The target is pyruvate kinase from Bacillales, possibly just one domain of it.

Target sequence: MNSHKYTLDRYEGDYAIFLKRPDELEQLRIHKQNLGQELEEGVIVQITEDGKGYTIELLQEDTKNAKKQINDLINELKNKNK

Starting antibody Fv, numbered sequentially along each chain: VH: QVQLVQSGAEVKKPGSSVKVSCKASGGSISSLVISWVRQAPGQGLEWMGWIFSSRGKTNYAQKFQGRVIITADESSNTAYMELNSLKSEDTAVYYCAKLLIDKIGDGERTNEIGLDIWGQGTMVTVSS VL: DIVLTQTPLSLPVSLGDQASISCRSSQSPLDSDGNTYLHWYLQKPGQSPKLLIYKTSDRFSGVPDRFSGSGSGTDFTLKISRVEAEDLGVYFCSQKDEYGRFTFGAGTKLELK

Modelled complex:
Amino acid sequence: MNSHKYTLDRYEGDYAIFLKRPDELEQLRIHKQNLGQELEEGVIVQITEDGKGYTIELLQEDTKNAKKQINDLINELKNKNK
Amino acid sequence: QVQLVQSGAEVKKPGSSVKVSCKASGGSISSLVISWVRQAPGQGLEWMGWIFSSRGKTNYAQKFQGRVIITADESSNTAYMELNSLKSEDTAVYYCAKLLIDKIGDGERTNEIGLDIWGQGTMVTVSS
Amino acid sequence: DIVLTQTPLSLPVSLGDQASISCRSSQSPLDSDGNTYLHWYLQKPGQSPKLLIYKTSDRFSGVPDRFSGSGSGTDFTLKISRVEAEDLGVYFCSQKDEYGRFTFGAGTKLELK
Repeated sequence: MNSHKYTLDRYEGDYAIFLKRPDELEQLRIHKQNLGQELEEGVIVQITEDGKGYTIELLQEDTKNAKKQINDLINELKNKNK
Repeated sequence: QVQLVQSGAEVKKPGSSVKVSCKASGGSISSLVISWVRQAPGQGLEWMGWIFSSRGKTNYAQKFQGRVIITADESSNTAYMELNSLKSEDTAVYYCAKLLIDKIGDGERTNEIGLDIWGQGTMVTVSS
Repeated sequence: DIVLTQTPLSLPVSLGDQASISCRSSQSPLDSDGNTYLHWYLQKPGQSPKLLIYKTSDRFSGVPDRFSGSGSGTDFTLKISRVEAEDLGVYFCSQKDEYGRFTFGAGTKLELK
């Protein structure tokens, strides 16, 4: 059983496009009907494969931390561009 | 088919900088993951970093963090590697190479394959 | 840091010989996605490297079937069943670490006796 962290990058039609963390070079696309829940773009999830399908777990702390890092970087750039 | 053509050889003094170019044809540079790999004379390969400009991402080898800047310019379809504060140990052939990421299985997943297309290399000599 | 150790560093052969090159990793290159990102490259004299084998055993497009890769855990092998003149050069193993960073072995020079 393979399990890895992904970022939900975007939706393309009926497919959710997940990017494999941390480098986000490889993608995994999953049909919306197979997500089992509504997921907002930018969330971080654990995706577990068992050969029959996907189990997707929202990682709330990882998502919160990623949003904080982005906000901190934006604030840092604003302060340097005066 | 993608091709990568690099700028010509350079001779540099210690303490200066070099900026090597890597022009893509047969594909948009912004859609490629471009790695930079160097090889000192008679030595092995040393990975320096990569850029994936359409996603605004770079990754640098820890050894080069702070000295290397990898960029891409979509208008000229060219990637660049700039190495600062040159030392004689930086004398090497510098390669750019494309990372192949391709679909596997039923096509729902892409997977990293390896560096499939390489530039011809750029000799950078650092001497006093 | 992940270290790839290749043996031998130099491998003298006669044409038609079988050749075997070892790559040992300080940590398993098995990823949590189930793939083993251990690759092999050949650099012929005066040329850029070219990809031969990816993910331990898969031959890249155009690579002759006399090249085979194998291994598991931390021990990996590249074999050439009958060495031809165009096979001479330096062989590098490579892997991707958990941070998406590449590392290479020091290389194995396949050369005529």

All structures and binding effects here are computed predictions, and none has been measured.

Good or bad for predicted binding: VH R109->F? Very bad. In the starting design, this CDR-H3 arginine hydrogen-bonds to target Y6, lies against L28 and forms a salt bridge with E49. Phenylalanine offers bulk but no charge or hydrogen-bond donor, which may be why the candidate has no reliable modelled pose.

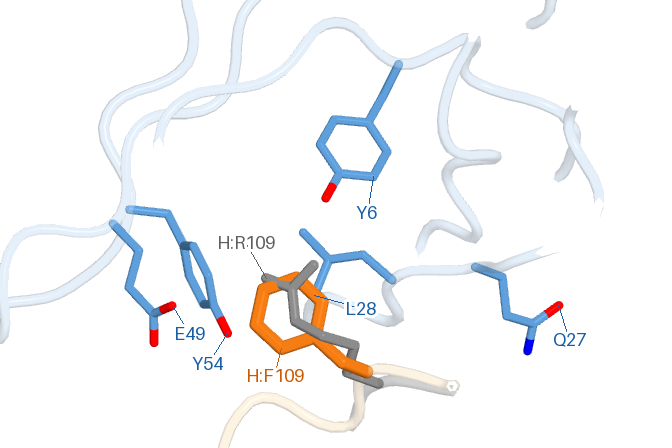
VH R109->F near target Y6, L28 and E49, with the old side chain gray, the new one orange and target residues blue. Here and below, any dashes link polar atoms that lie close in one sampled model; a bond that most other predictions lack is treated as absent in the text.

I need a binder predicted to be at least as good as the current lead. Does VH R109->G with VL Y37->F clear that bar? No, it falls far short. Glycine removes the side chain that reaches target Y6, L28 and E49, while phenylalanine removes the hydroxyl of a CDR-L1 tyrosine that only grazes target K20 and E26. The arginine is the likelier loss, but the replacements are not separated and the pose is uncertain.

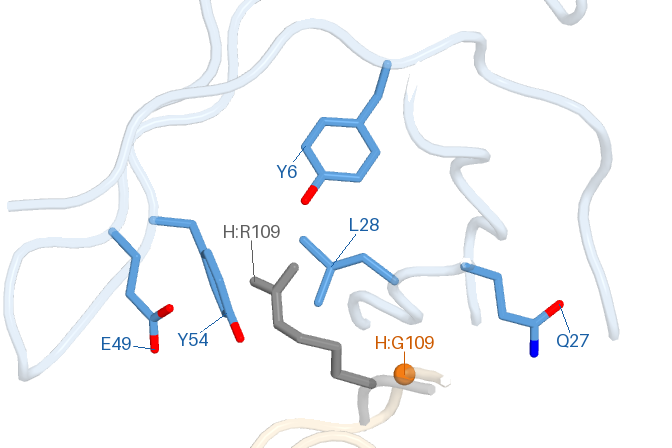
VH R109->G near target Y6, L28 and E49.

Is the VH R109->Y candidate predicted to bind worse than the current lead? Yes, much worse, again without a dependable pose. Tyrosine can donate a hydrogen bond but cannot form the salt bridge with target E49, so arginine's charge or flexible reach probably matters.

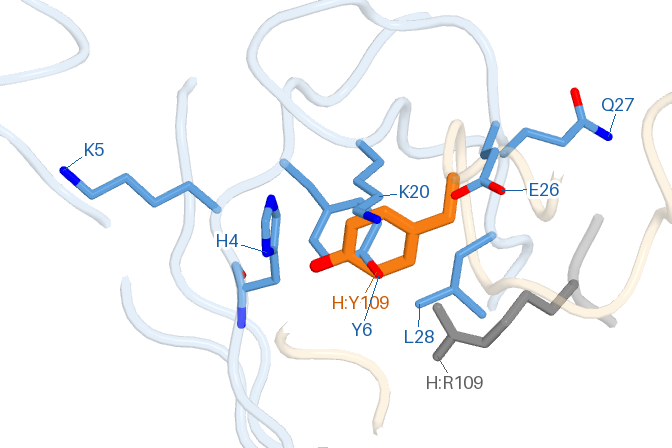
VH R109->Y, laid onto the earlier design's pose, near target Y6, E26 and L28.

What happens to predicted affinity when VH W50->Y and VL Y99->L are introduced? It holds steady, and the current lead stays. The smaller ring in CDR-H2 gives up target D23 but still rests on L25. In CDR-L3, leucine brushes target P22 as lightly as tyrosine does. VL D31 and VL Y37 also gain hydrogen bonds to target H4 and K20, respectively. Keeping L25 covered may be what matters at VH 50.

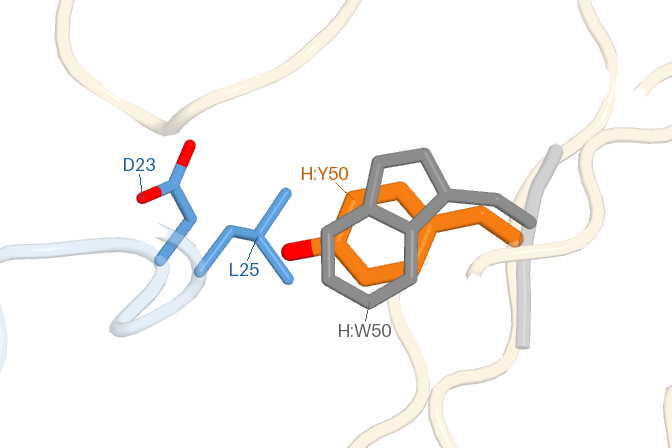
VH W50->Y beside target D23 and L25.

Compared with the current lead, does VL Y99->G improve predicted binding? No, it is on a par and is not kept. The tyrosine only skims target P22, and glycine skims P22 and D23, so the ring seems to contribute little in this design. Meanwhile, VH R55 trades its contacts with target L19 and the E24 backbone for a salt bridge with D9.

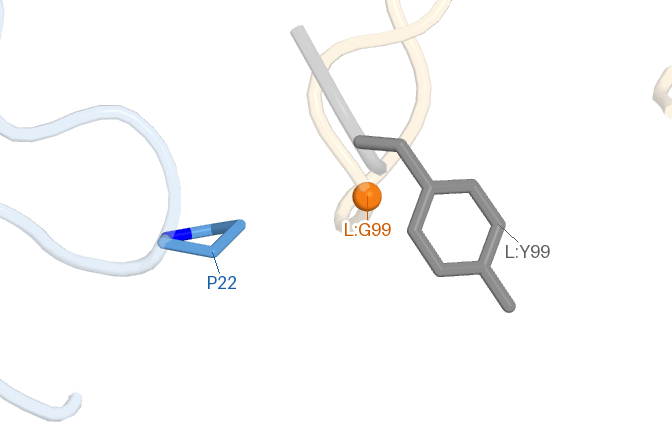
VL Y99->G beside target P22.

How is VH R55->T with VH R109->M expected to fare against the current lead? Far worse, with no convincing pose. Threonine shortens a CDR-H2 side chain that reaches target L19 and the E24 backbone, though it also removes a positive charge near target R10. Methionine keeps much of arginine's length but cannot pair with target E49. The result fits a need for VH R109 and says little about VH R55 alone.

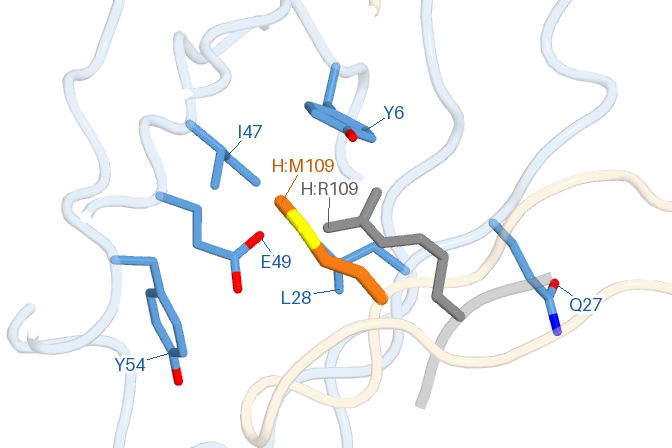
VH R109->M near target Y6, L28 and E49.

Good or bad for predicted binding: VH N111->R? Good, and this candidate becomes the current lead. The CDR-H3 asparagine's hydrogen bond to target E26 becomes a salt bridge, and a positive charge plausibly suits a loop and strand carrying D23, E24 and E26. The acidic VH E112 also no longer crowds target D23 and E26. In CDR-L3, VL E98 and Y99 settle against target P22, and VL E98 gains a backbone hydrogen bond with D23.

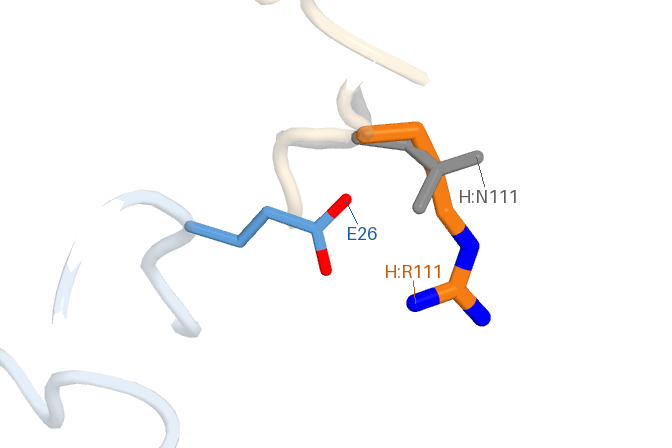
VH N111->R beside target E26.

Is VH T110->I predicted to at least match the current lead? No, it falls well short. This CDR-H3 threonine lies against target Q27, pairs with it backbone to backbone and makes a further hydrogen bond to its backbone. Isoleucine is similarly branched but has no hydroxyl. That loss may matter here, though the candidate's pose is too uncertain to show it.

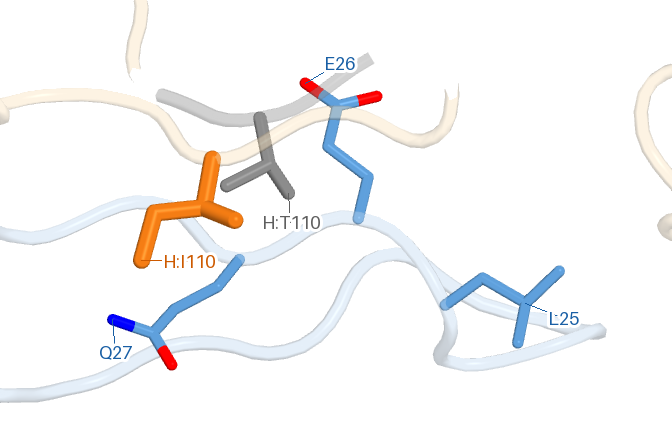
VH T110->I near target L25, E26 and Q27.

Is the candidate with VH S54->A and VH E112->M predicted to bind worse than the current lead? Yes, worse. Neither residue at VH 54, in CDR-H2, makes a steady target contact. At VH 112, glutamate lies against target E26 and hydrogen-bonds to it through its backbone, whereas methionine lies against L25 and pairs with that residue's backbone. VH I101 loses its contact with target L25, and VL D31 ends up near the like charge of E26. These shifts may contribute, but neither replacement can be singled out.

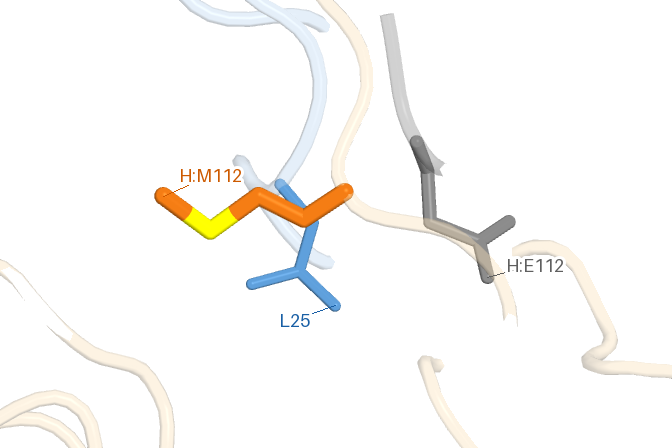
VH E112->M beside target L25, with the old binder laid onto the new pose.

What happens to predicted affinity when VL Y37->K is introduced? It rises, making this the current lead, with VH R111 retained. The tyrosine's hydrogen bond to target E26 gives way to a salt bridge, again suggesting that E26 favors positive partners. The gain comes even though VH R109 loses its hydrogen bond to target Y6, and the acidic VH E112 and VL D31 now sit near E26.

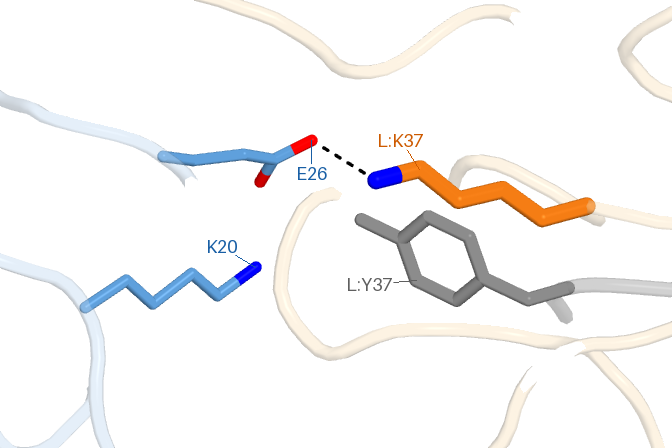
VL Y37->K near target K20 and E26.

Compared with the current lead, does VH E112->K with VL S32->T improve predicted binding? No, the two are comparable, so the lead stands. Lysine removes the negative charge near target D23 and E26, but forms no salt bridge and instead contacts L25, including its backbone. In CDR-L1, threonine keeps serine's hydrogen bond to target H4, loses the one to K20 and gains a backbone bond to N2. The salt bridge to target E24 also passes from VH K57 to VH R55. Gains and losses may simply cancel.

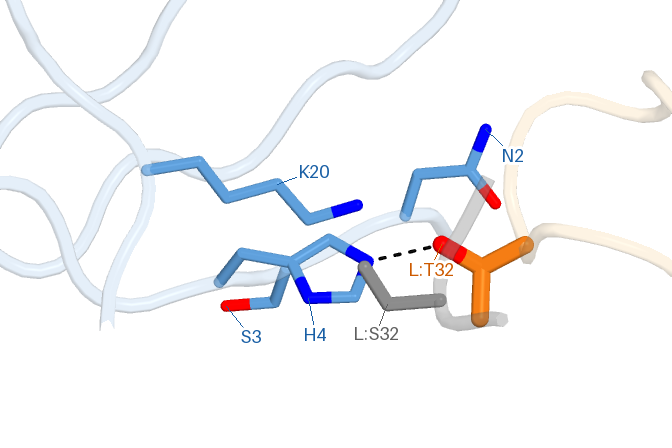
VL S32->T near target N2, S3, H4 and K20.

How is VH T110->I expected to fare now that the current lead carries VL K37? Far worse than that lead. Isoleucine keeps the backbone pairing and packing with target Q27, but the extra hydrogen bond disappears. VH F52 and VH I101 also come away from target L25, so in this setting the replacement appears to loosen the neighboring hydrophobic contacts.

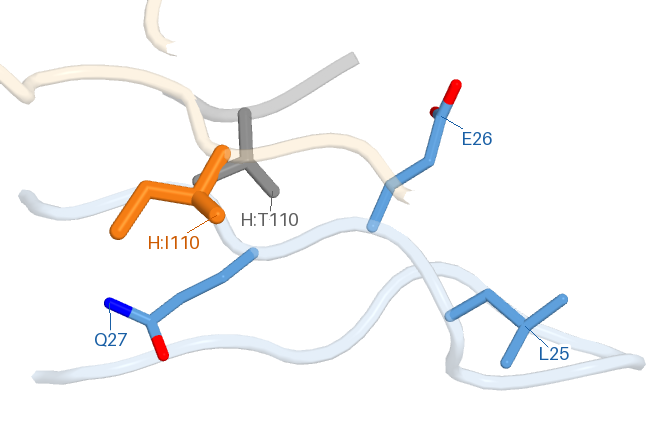
VH T110->I near target L25, E26 and Q27.

Good or bad for predicted binding: VH I101->M with VL Y99->I? Bad. In CDR-H3, isoleucine rests on the hydrophobic target L25, while methionine lies against the charged E26. At VL 99, tyrosine now packs against target P22, whereas isoleucine only grazes P22 and D23. VH R55 also loses a hydrogen bond to the target L25 backbone. Either replacement could account for the decline.

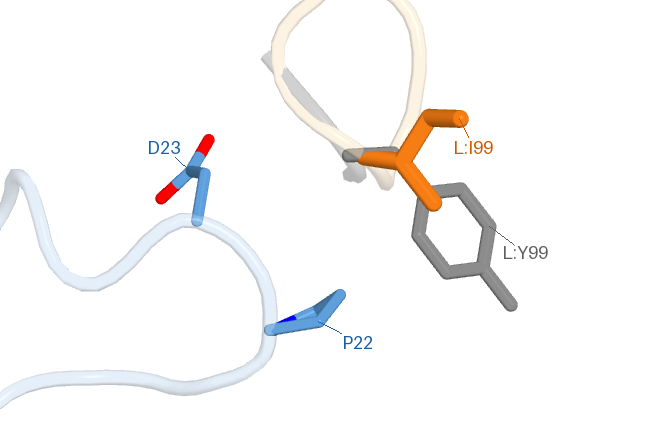
VL Y99->I near target P22 and D23.

I need predicted binding at least as good as the current lead's. Does VH I101->R with VL G100->D deliver it? No, it misses by a wide margin, and no trustworthy pose emerges. Arginine puts a charge where isoleucine meets target L25, and aspartate adds an acid where a CDR-L3 glycine just reaches the acidic target D23. Both are plausible mismatches, but their effects cannot be separated.

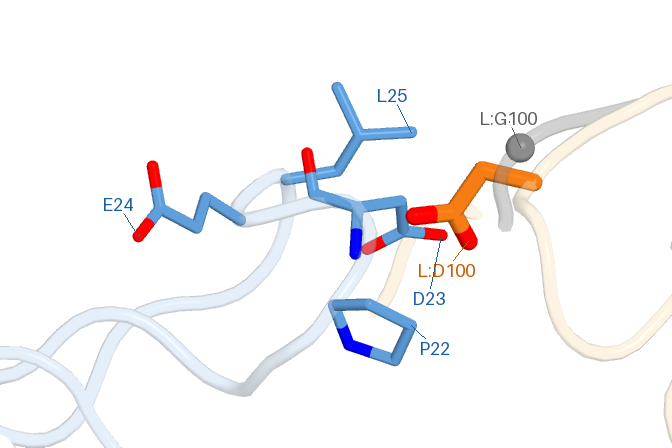
VL G100->D, laid onto the earlier design's pose, near target P22, D23, E24 and L25.

Is the candidate with VH T110->I and VH E112->M predicted to bind worse than the current lead? No, it is better, and both replacements enter the lead. Isoleucine keeps only the backbone pairing with target Q27. Methionine removes the acid near target D23 and E26 and pairs with the L25 backbone. VH R109 regains its hydrogen bond to target Y6 and adds a salt bridge with E26, although VH I101 leaves L25.

VH T110->I alone is strongly unfavorable in the same background, so its effect depends on VH 112. Perhaps the pair lets CDR-H3 settle differently along the target strand. The earlier decline with VH E112->M involves a different lead and an accompanying VH S54->A.

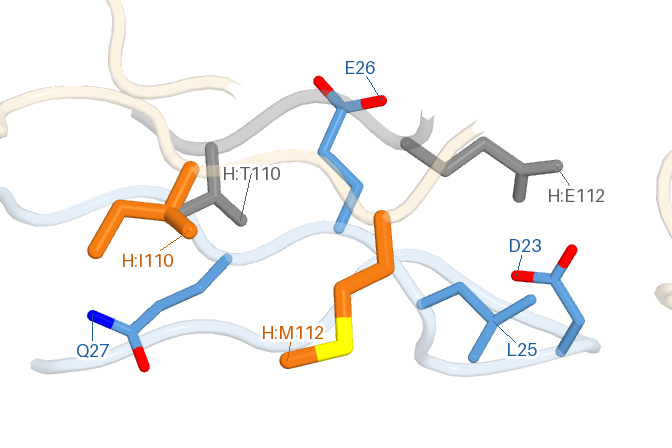
VH T110->I and VH E112->M near target D23, L25, E26 and Q27.

What happens to predicted affinity when VH I110->T and VH M112->P are introduced? It falls. Threonine preserves the backbone pairing with target Q27. Proline lies against target L25 and E26, but it has no backbone NH, and the pairing with L25 is gone. VH F52 also loses contact with L25. Proline is a plausible cause, though it is not tested alone.

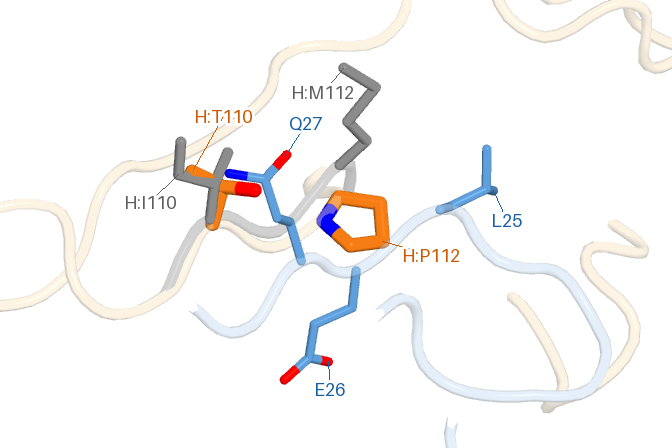
VH I110->T and VH M112->P near target L25, E26 and Q27.

Compared with the current lead, does VH R111->N improve predicted binding? No, it declines sharply, leaving no credible pose. In this lead the arginine lies against target E26 without a salt bridge, so that contact alone hardly explains the size of the drop. Its length, or its positive charge near the acidic patch, may help hold the loop in place.

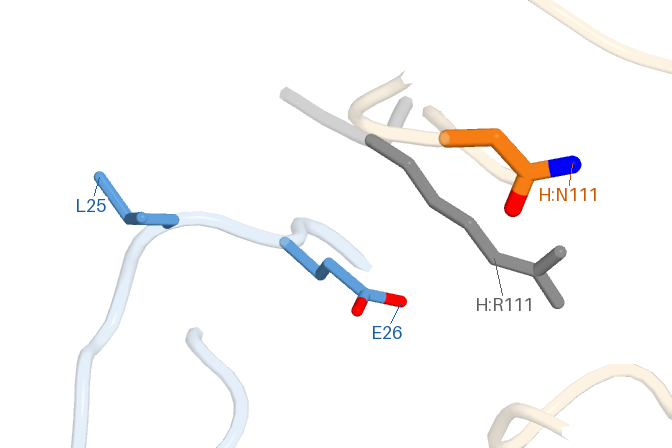
VH R111->N near target L25 and E26.

The best design overall carries VH T110->I, VH N111->R, VH E112->M and VL Y37->K. It is predicted to bind far better than the starting design, and its interface is modelled with confidence.

Final sequence: VH: QVQLVQSGAEVKKPGSSVKVSCKASGGSISSLVISWVRQAPGQGLEWMGWIFSSRGKTNYAQKFQGRVIITADESSNTAYMELNSLKSEDTAVYYCAKLLIDKIGDGERIRMIGLDIWGQGTMVTVSS VL: DIVLTQTPLSLPVSLGDQASISCRSSQSPLDSDGNTKLHWYLQKPGQSPKLLIYKTSDRFSGVPDRFSGSGSGTDFTLKISRVEAEDLGVYFCSQKDEYGRFTFGAGTKLELK

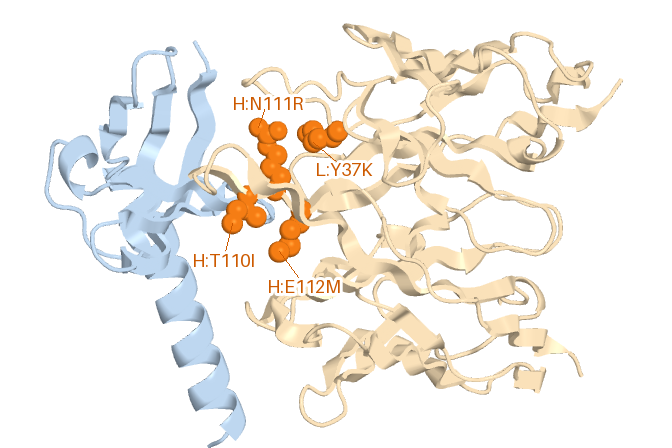
The whole final complex, with the target pale blue, the binder pale orange and side chains that differ from the start shown as orange spheres.

The predictions favor a CDR-H3 that runs alongside the target, with VH E108, I110 and M112 pairing backbone to backbone with target R29, Q27 and L25. They favor arginine at VH 109, reaching target Y6, E26, L28 and E49, and positive side chains at VH 111 and VL 37. Both of those improve predicted binding on first meeting target E26, although VL K37 has no steady contact in the final model.

Target L25 appears to want hydrophobic cover from VH V33, W50 and F52, with tyrosine seemingly tolerated at VH 50. Nearby, VH K57 and VL K96 balance the charges of target E24 and D23, and VL E98 and Y99 rest on P22.

The predictions argue against replacing VH R109 with an uncharged residue, returning VH 111 to asparagine, or placing isoleucine at VH 110 while glutamate remains at VH 112. Evidence from paired replacements also cautions against proline at VH 112, a charge at VH 101 and an added acid beside target D23. VH 110 and 112 are best chosen together.